Side-chain replacements in a minibinder against an FBD domain-containing protein

The target was an FBD domain-containing protein from Brassicaceae: MSNIKSLHLSPDSLEVFYFCCDSLPVLNKLLNLSIESDEEKGWQVMPRLLNNSPNLQTLVIKGLVHRVTDKCGDACACICEKERETLCCLSKCRVKVLEISGYGGSRGELKQMRHFLGKLECLEAVRVCVEEDSNYLRANLMTLPRVSSKCDIRFI

The starting design was a 64-residue minibinder: SSPAIREVEEMLRFLKENGKSITEFIEAFEKGIHQLENSPENTEEDRRLKARLERHKALVEALQ

The two are predicted to dock like this:
Amino acid sequence: MSNIKSLHLSPDSLEVFYFCCDSLPVLNKLLNLSIESDEEKGWQVMPRLLNNSPNLQTLVIKGLVHRVTDKCGDACACICEKERETLCCLSKCRVKVLEISGYGGSRGELKQMRHFLGKLECLEAVRVCVEEDSNYLRANLMTLPRVSSKCDIRFI
Amino acid sequence: SSPAIREVEEMLRFLKENGKSITEFIEAFEKGIHQLENSPENTEEDRRLKARLERHKALVEALQ
């Protein structure tokens, strides 16, 4: 029975869970997903997890830096357009709240944020954890285009 | 418990709560290991991931 409302995945769980995602049930009750990233570990499970969570409202990402693989699908900004067309997950994702921690402002992290803001059509709030003296990083994020007109970006 | 054991316990709880059998989980790992063995690139990433799968499969078998 799919009664889970909140799910947290460690970096090891993100990698290993990919291999059972074809068997993943639809998680109709899942409202909150939290993932931890590791620069040496991929996000391959993310497309299937998002597609199997139709009522997801909050996505928490503890670190945007991850190993880019050809299996990350539409979740990852670095995947070529052809591969994104094969496994689409973000354009149908109705997440309202995106929370990002561990943001360091690298080019890759900014590219990933641009990708999320350009694809997540239902966003109402984006919360980004940055250090107080990171005005440059905050300014860069505030200039990003947002497909959701009601998306409010806050720094925490 | 160690992070690896905790990770496996979380996955087994997830399977149980979603009506999946342990056998299906082990079979999914075996399929993943087979896919990585047949990878034409055989990258360091592929070898590391295969080793992770093999360790987790062994933990599942020991904990069931």

All structures and binding effects described here came from computation rather than measurement.

With histidine in place of Leu49 and isoleucine in place of Arg52, both in binder helix 3, predicted binding was about the same. Leu49 had packed against target Glu15 and Phe19, while Arg52 had formed a salt bridge with target Asp12 near the like-charged target Lys41. The variant could not be placed reliably, so the contacts did not explain this tolerance. The starting design remained the incumbent, the best design so far and the parent of the next variant.

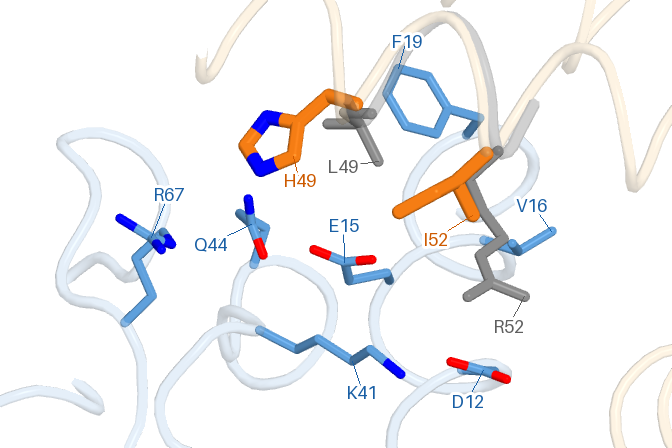
Isoleucine for Arg52 and histidine for Leu49, overlaid on the earlier pose, with old side chains gray, new ones orange and target residues, including Asp12, Glu15 and Phe19, blue. Dashes in these pictures mark polar contacts in a single prediction; a bond that most other predictions lack is treated as absent in the text.

The variant with lysine in place of Phe14 in helix 1 and tyrosine in place of Leu53 in helix 3 was predicted to be a worse binder than the incumbent. Phe14 had rested on target Ile4, Leu7 and Leu27, and Leu53 on target Phe19. The new pose was uncertain, but either a charge on that hydrophobic patch or extra bulk at position 53 could have been responsible.

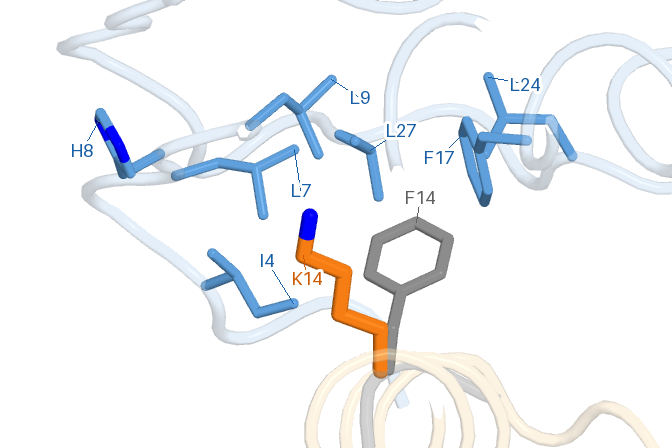
Lysine for Phe14, overlaid on the earlier pose beside target Ile4, Leu7 and Leu27.

Serine in place of Ala28 in helix 2 left predicted affinity essentially unchanged. Both small side chains lay against target Cys20, suggesting that the hydroxyl added little. Binder His56 gained a contact with target Asp12, but the replacement was not kept.

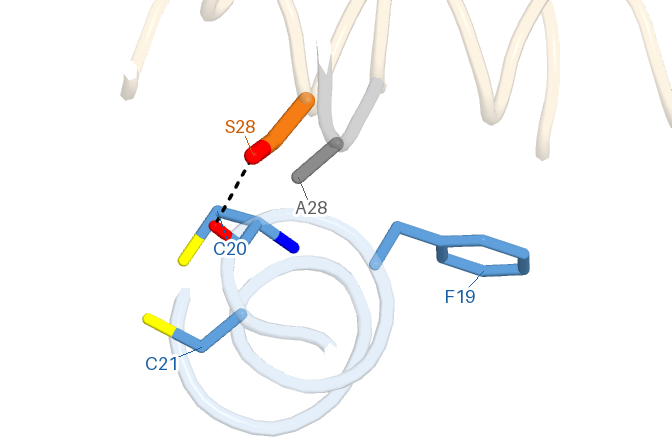
Serine for Ala28, with target Phe19, Cys20 and Cys21.

With leucine in place of Phe14 and lysine in place of Asn18, both in helix 1, predicted affinity rose. Leu14 preserved the hydrophobic packing against target Ile4 and Leu27, though not Leu7. Lys18 retained the contact with target Pro25 and added a hydrogen bond to the backbone of target Val26. Their contributions could not be separated, and both were carried forward in the new incumbent.

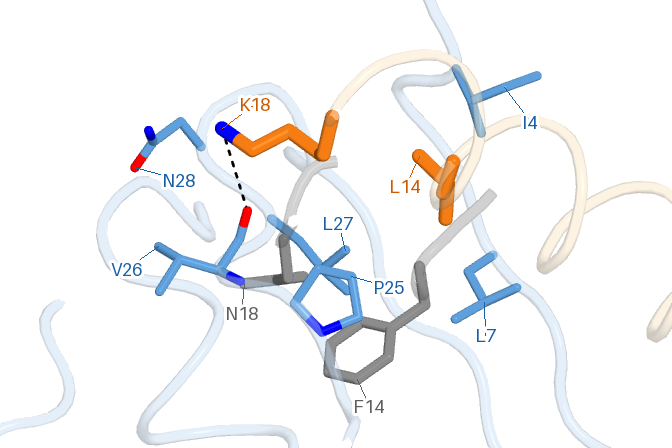
Leucine for Phe14 and lysine for Asn18 near target Ile4, Pro25, Val26 and Leu27, with the old binder overlaid on the new pose.

Given serine in place of Leu15 in helix 1 and aspartate in place of Arg52, the variant was expected to fall far short of the incumbent in binding. Leu15 had touched target Pro25, and Arg52 had paired with target Asp12. No dependable pose emerged. Reduced hydrophobic contact and repulsion between the two aspartates were both plausible causes.

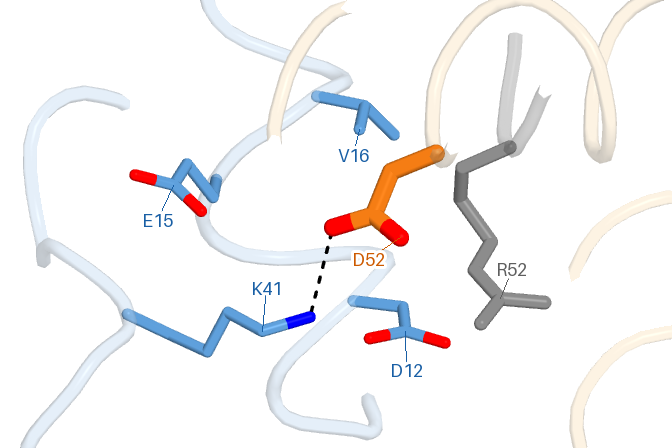
Aspartate for Arg52, with target Asp12, Glu15 and Lys41.

Predicted binding with tyrosine in place of Arg52 and valine in place of Leu53 was much weaker. Tyrosine could not reproduce the salt bridge to target Asp12, and the shorter valine may not have reached target Val16 and Phe19 as leucine had. The variant's position was too uncertain to favor either explanation.

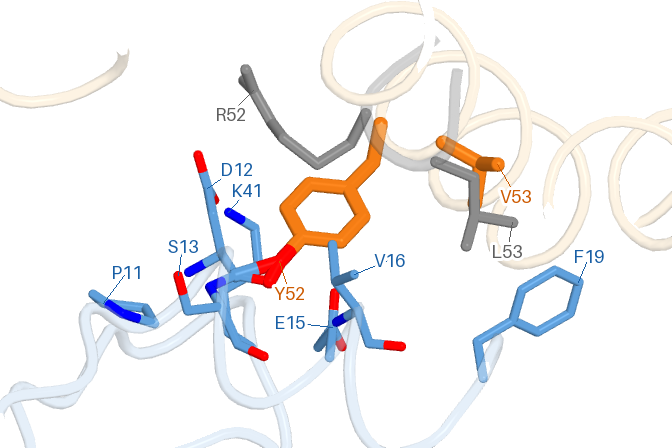
Tyrosine for Arg52 and valine for Leu53, with target Asp12, Val16 and Phe19.

The variant with serine in place of both Glu24 and Phe29 in helix 2 was modelled as a far worse binder than the incumbent. Glu24 had only grazed target Ser23, whereas Phe29 had covered target Val16, Phe17 and Cys20. Loss of the ring seemed the likelier cause, although neither replacement was tested alone and the new pose was unresolved.

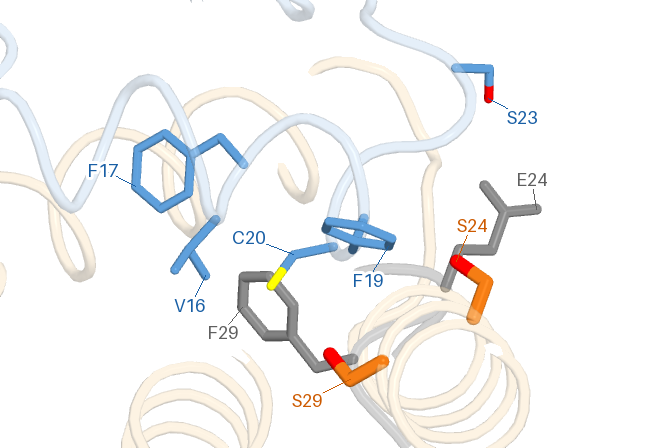
Serine for Phe29 and for Glu24, with target Val16, Phe17, Cys20 and Ser23.

Arginine in place of Glu7 in helix 1 severely compromised predicted affinity. The glutamate had lain along target His8, Leu9 and Ser10, hydrogen bonding to target Ser13 and to the backbone and side chain of Ser10. The variant had no reliable pose. Arginine, a longer, positively charged hydrogen-bond donor, probably could not stand in for a carboxylate acceptor there.

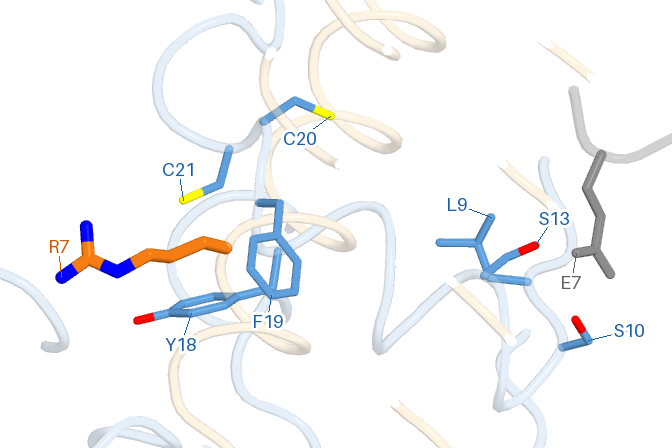
Arginine for Glu7, overlaid on the earlier pose with target Leu9, Ser10 and Ser13.

With tyrosine in place of Glu7 and isoleucine in place of Leu14, predicted affinity dropped sharply. The new contacts could not be assigned. A bulky phenol may have disrupted the hydrogen bonds to target Ser10 and Ser13, and the differently branched isoleucine may have fitted less well against target Ile4 and Leu27.

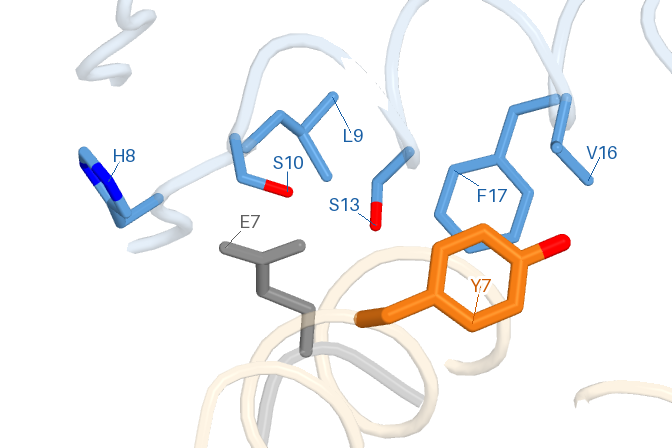
Tyrosine for Glu7, overlaid on the earlier pose with target His8, Ser10 and Ser13.

Given arginine in place of Phe25 and serine in place of Ala28, both in helix 2, the variant was expected to bind far less well than the incumbent. Phe25 had nestled against target Phe17, Cys20 and Leu24, and Ala28 against Cys20. Because Ser28 alone had been tolerated in the starting design, a charge on this nonpolar surface was the more probable cause, though no trustworthy pose confirmed it.

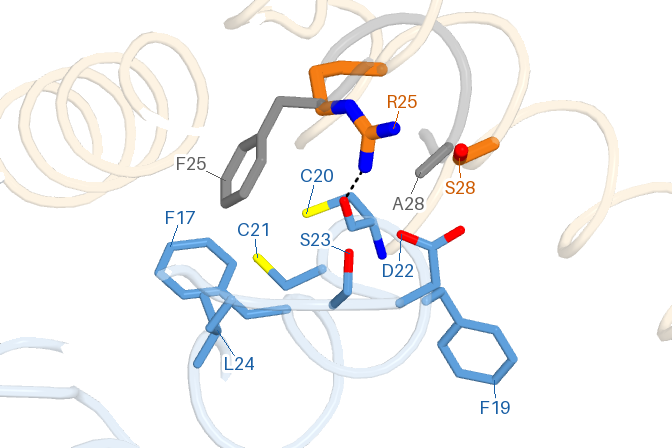
Arginine for Phe25 and serine for Ala28, with target Phe17, Cys20 and Leu24.

Computed binding with phenylalanine in place of Leu14 and arginine in place of His56 in helix 3 was much weaker. Leu14 had contacted target Ile4 and Leu27, while His56 had hydrogen bonded to target Ser13 and packed against target Val16 and Phe17. Phenylalanine had been accommodated in the starting design, which cast some suspicion on the arginine. However, restoring it also undid part of a favorable pair, and the uncertain pose left the question open.

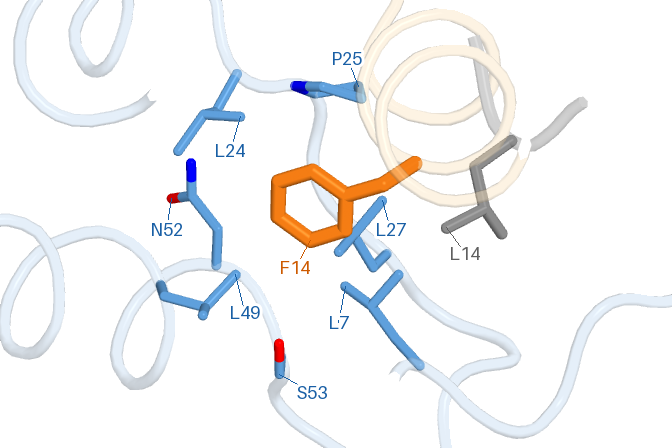
Phenylalanine for Leu14, overlaid on the earlier pose with target Leu7, Leu24, Pro25 and Leu27.

The variant with only tyrosine in place of Arg52 was predicted to be a far worse binder than the incumbent. Its placement was unclear, but loss of the salt bridge to target Asp12 may have contributed. Since isoleucine here, alongside His49, had been neutral in the starting design, the cost might also have reflected the ring's shape or the changed background.

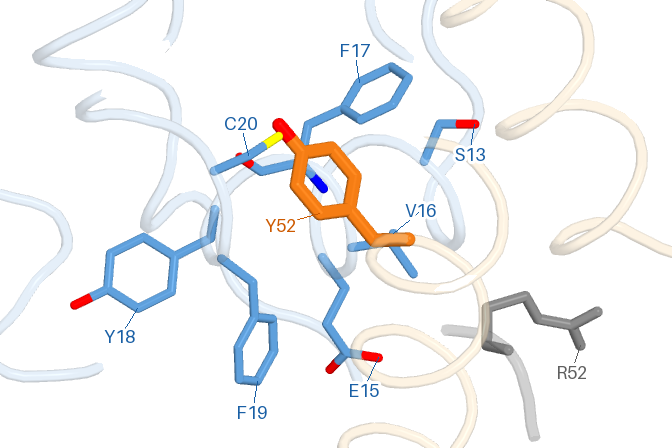
Tyrosine for Arg52, overlaid on the earlier pose with target Glu15, Val16 and Phe19.

Phenylalanine in place of Leu53 greatly reduced predicted affinity. Leucine had fitted against target Val16 and Phe19, and the variant found no well-defined pose. Both side chains were hydrophobic, which suggested that size and shape also mattered at this position.

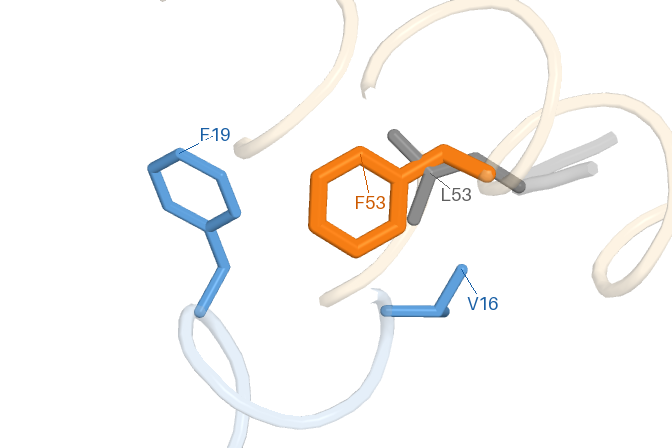
Phenylalanine for Leu53, with target Val16 and Phe19.

With phenylalanine in place of Arg52 and tyrosine in place of Leu53, predicted affinity fell steeply. The pair removed the charge that had faced target Asp12 and put a ring where leucine had met target Val16 and Phe19. The new contacts were undetermined, but the result agreed with the earlier aromatic replacements at both positions.

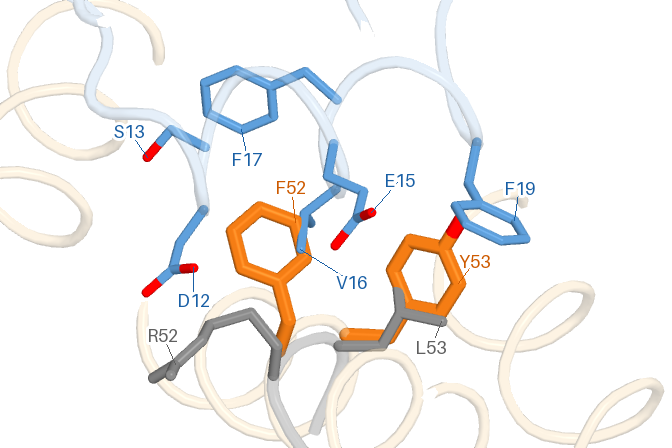
Phenylalanine for Arg52 and tyrosine for Leu53, overlaid on the earlier pose with target Asp12, Val16 and Phe19.

Given glycine in place of Ala28 and tyrosine in place of His56, the variant was expected to surpass the incumbent in binding. Where alanine had packed against target Cys20, glycine only brushed target Phe19 and Cys20. Tyr56 kept histidine's contact with target Val16 but exchanged target Ser13 and Phe17 for packing and hydrogen bonds with target Asp12 and Glu15, whose carboxylates plausibly suited its hydroxyl.

The pose also shifted. Binder Met11 met target Val16, binder Leu15 met target Cys21, and binder Asp46 formed a salt bridge with target Arg67, while binder Glu7 lost its packing along target His8 to Ser10. Neither replacement could be credited alone, and both joined Leu14 and Lys18 in the new incumbent.

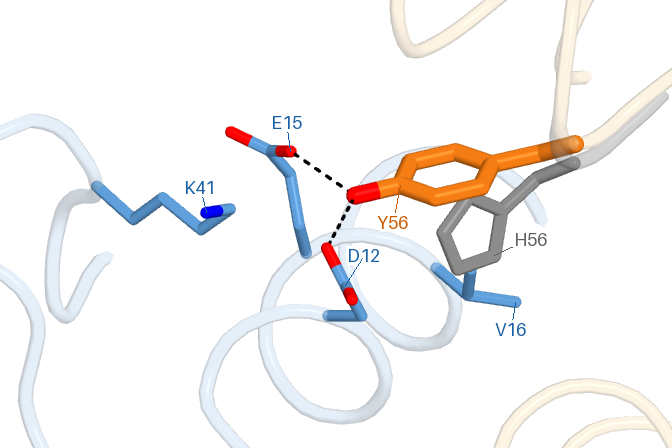
Tyrosine for His56 near target Asp12, Glu15 and Val16, with the old binder overlaid on the new pose.

Predicted binding with glutamate in place of Arg48 and leucine in place of Tyr56, both in helix 3, was much weaker. The first replacement reversed a charge that had formed a salt bridge with target Glu40, and the second removed the hydroxyl available to target Asp12 and Glu15. Either could have accounted for the decline, and the variant's pose was unresolved.

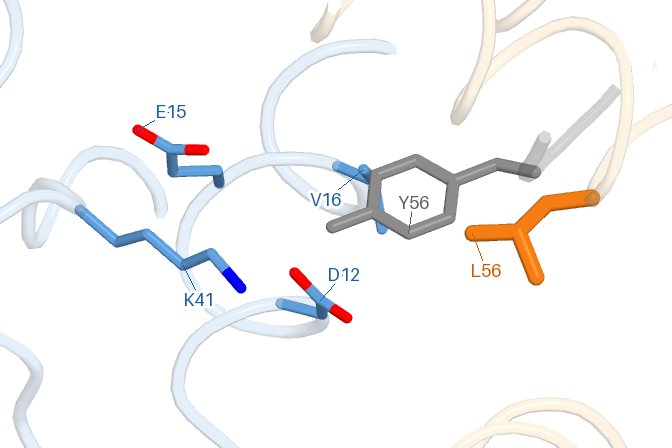
Leucine for Tyr56, with target Asp12, Glu15 and Val16.

The variant with arginine in place of Phe29 was modelled as a far worse binder than the incumbent. The ring had rested on target Val16 and Cys20. Although the arginine could not be located reliably, this result and the earlier one involving serine suggested that the site required a hydrophobic side chain.

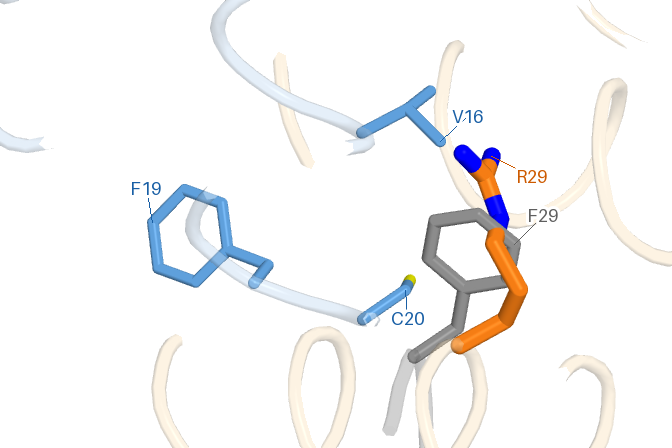
Arginine for Phe29, with target Val16, Phe19 and Cys20.

Phenylalanine in place of Lys18 greatly boosted predicted affinity. In the incumbent, lysine had touched only target Pro25, whereas the ring engaged target Leu7, Phe17, Leu24, Pro25 and Leu27. It probably buried a hydrophobic patch that the charged side chain had left underused. Binder Met11 and Leu14 gained contacts with target Asp12 and Leu7, respectively. Against these gains, binder Glu7 lost its hydrogen bond to target Ser13 and approached the like-charged Asp12, binder Leu15 left target Cys21, and binder Glu45 lost a salt bridge to target Arg67. The replacement was kept.

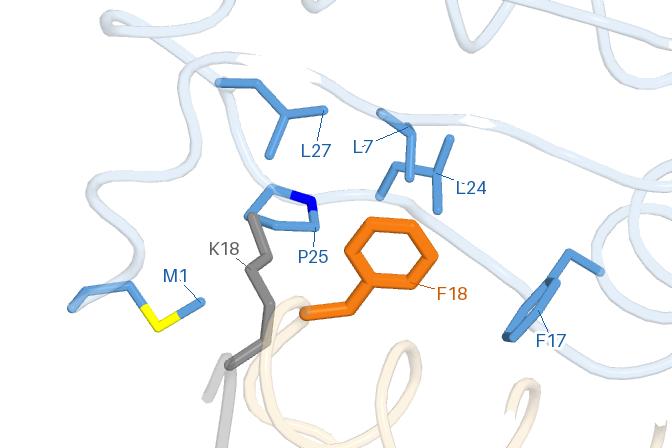
Phenylalanine for Lys18 among target Leu7, Phe17, Leu24, Pro25 and Leu27, with the old binder overlaid on the new pose.

This variant was the best overall, with a confidently modelled interface and far stronger predicted binding than the starting design. It carried Leu14, Phe18, Gly28 and Tyr56: SSPAIREVEEMLRLLKEFGKSITEFIEGFEKGIHQLENSPENTEEDRRLKARLERYKALVEALQ

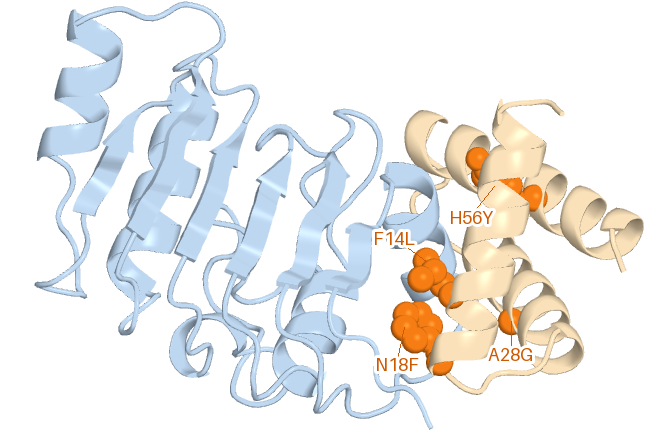
The whole final complex, with the target pale blue, the binder pale orange and side chains that differ from the start as orange spheres.

Overall, the predictions favored a binder that covered the target's hydrophobic surface from all three helices. The clearest gain came from phenylalanine at binder position 18, facing target Leu7, Phe17, Leu24, Pro25 and Leu27, with binder Leu14 alongside. Binder Phe25, Phe29 and Leu53 covered the target stretch from Val16 to Cys21, with rings apparently suited to the first two positions and leucine to the third. Small residues were accommodated at binder position 28.

Around this core, the favored design placed polar groups against complementary partners. Binder Glu7 hydrogen bonded to target Ser10, and binder Tyr56, tested only together with Gly28, to target Asp12. Salt bridges joined binder Lys31, Asp46, Arg48 and Arg52 to target Asp22, Arg67, Glu40 and Glu15, respectively, although the first two were never varied. The predictions argued most directly against arginine at binder positions 7 and 29 and aromatic rings at 52 and 53. On the weaker evidence of paired replacements, they also disfavored positive charge at binder positions 14, 25 and 56 and negative charge at 48 and 52.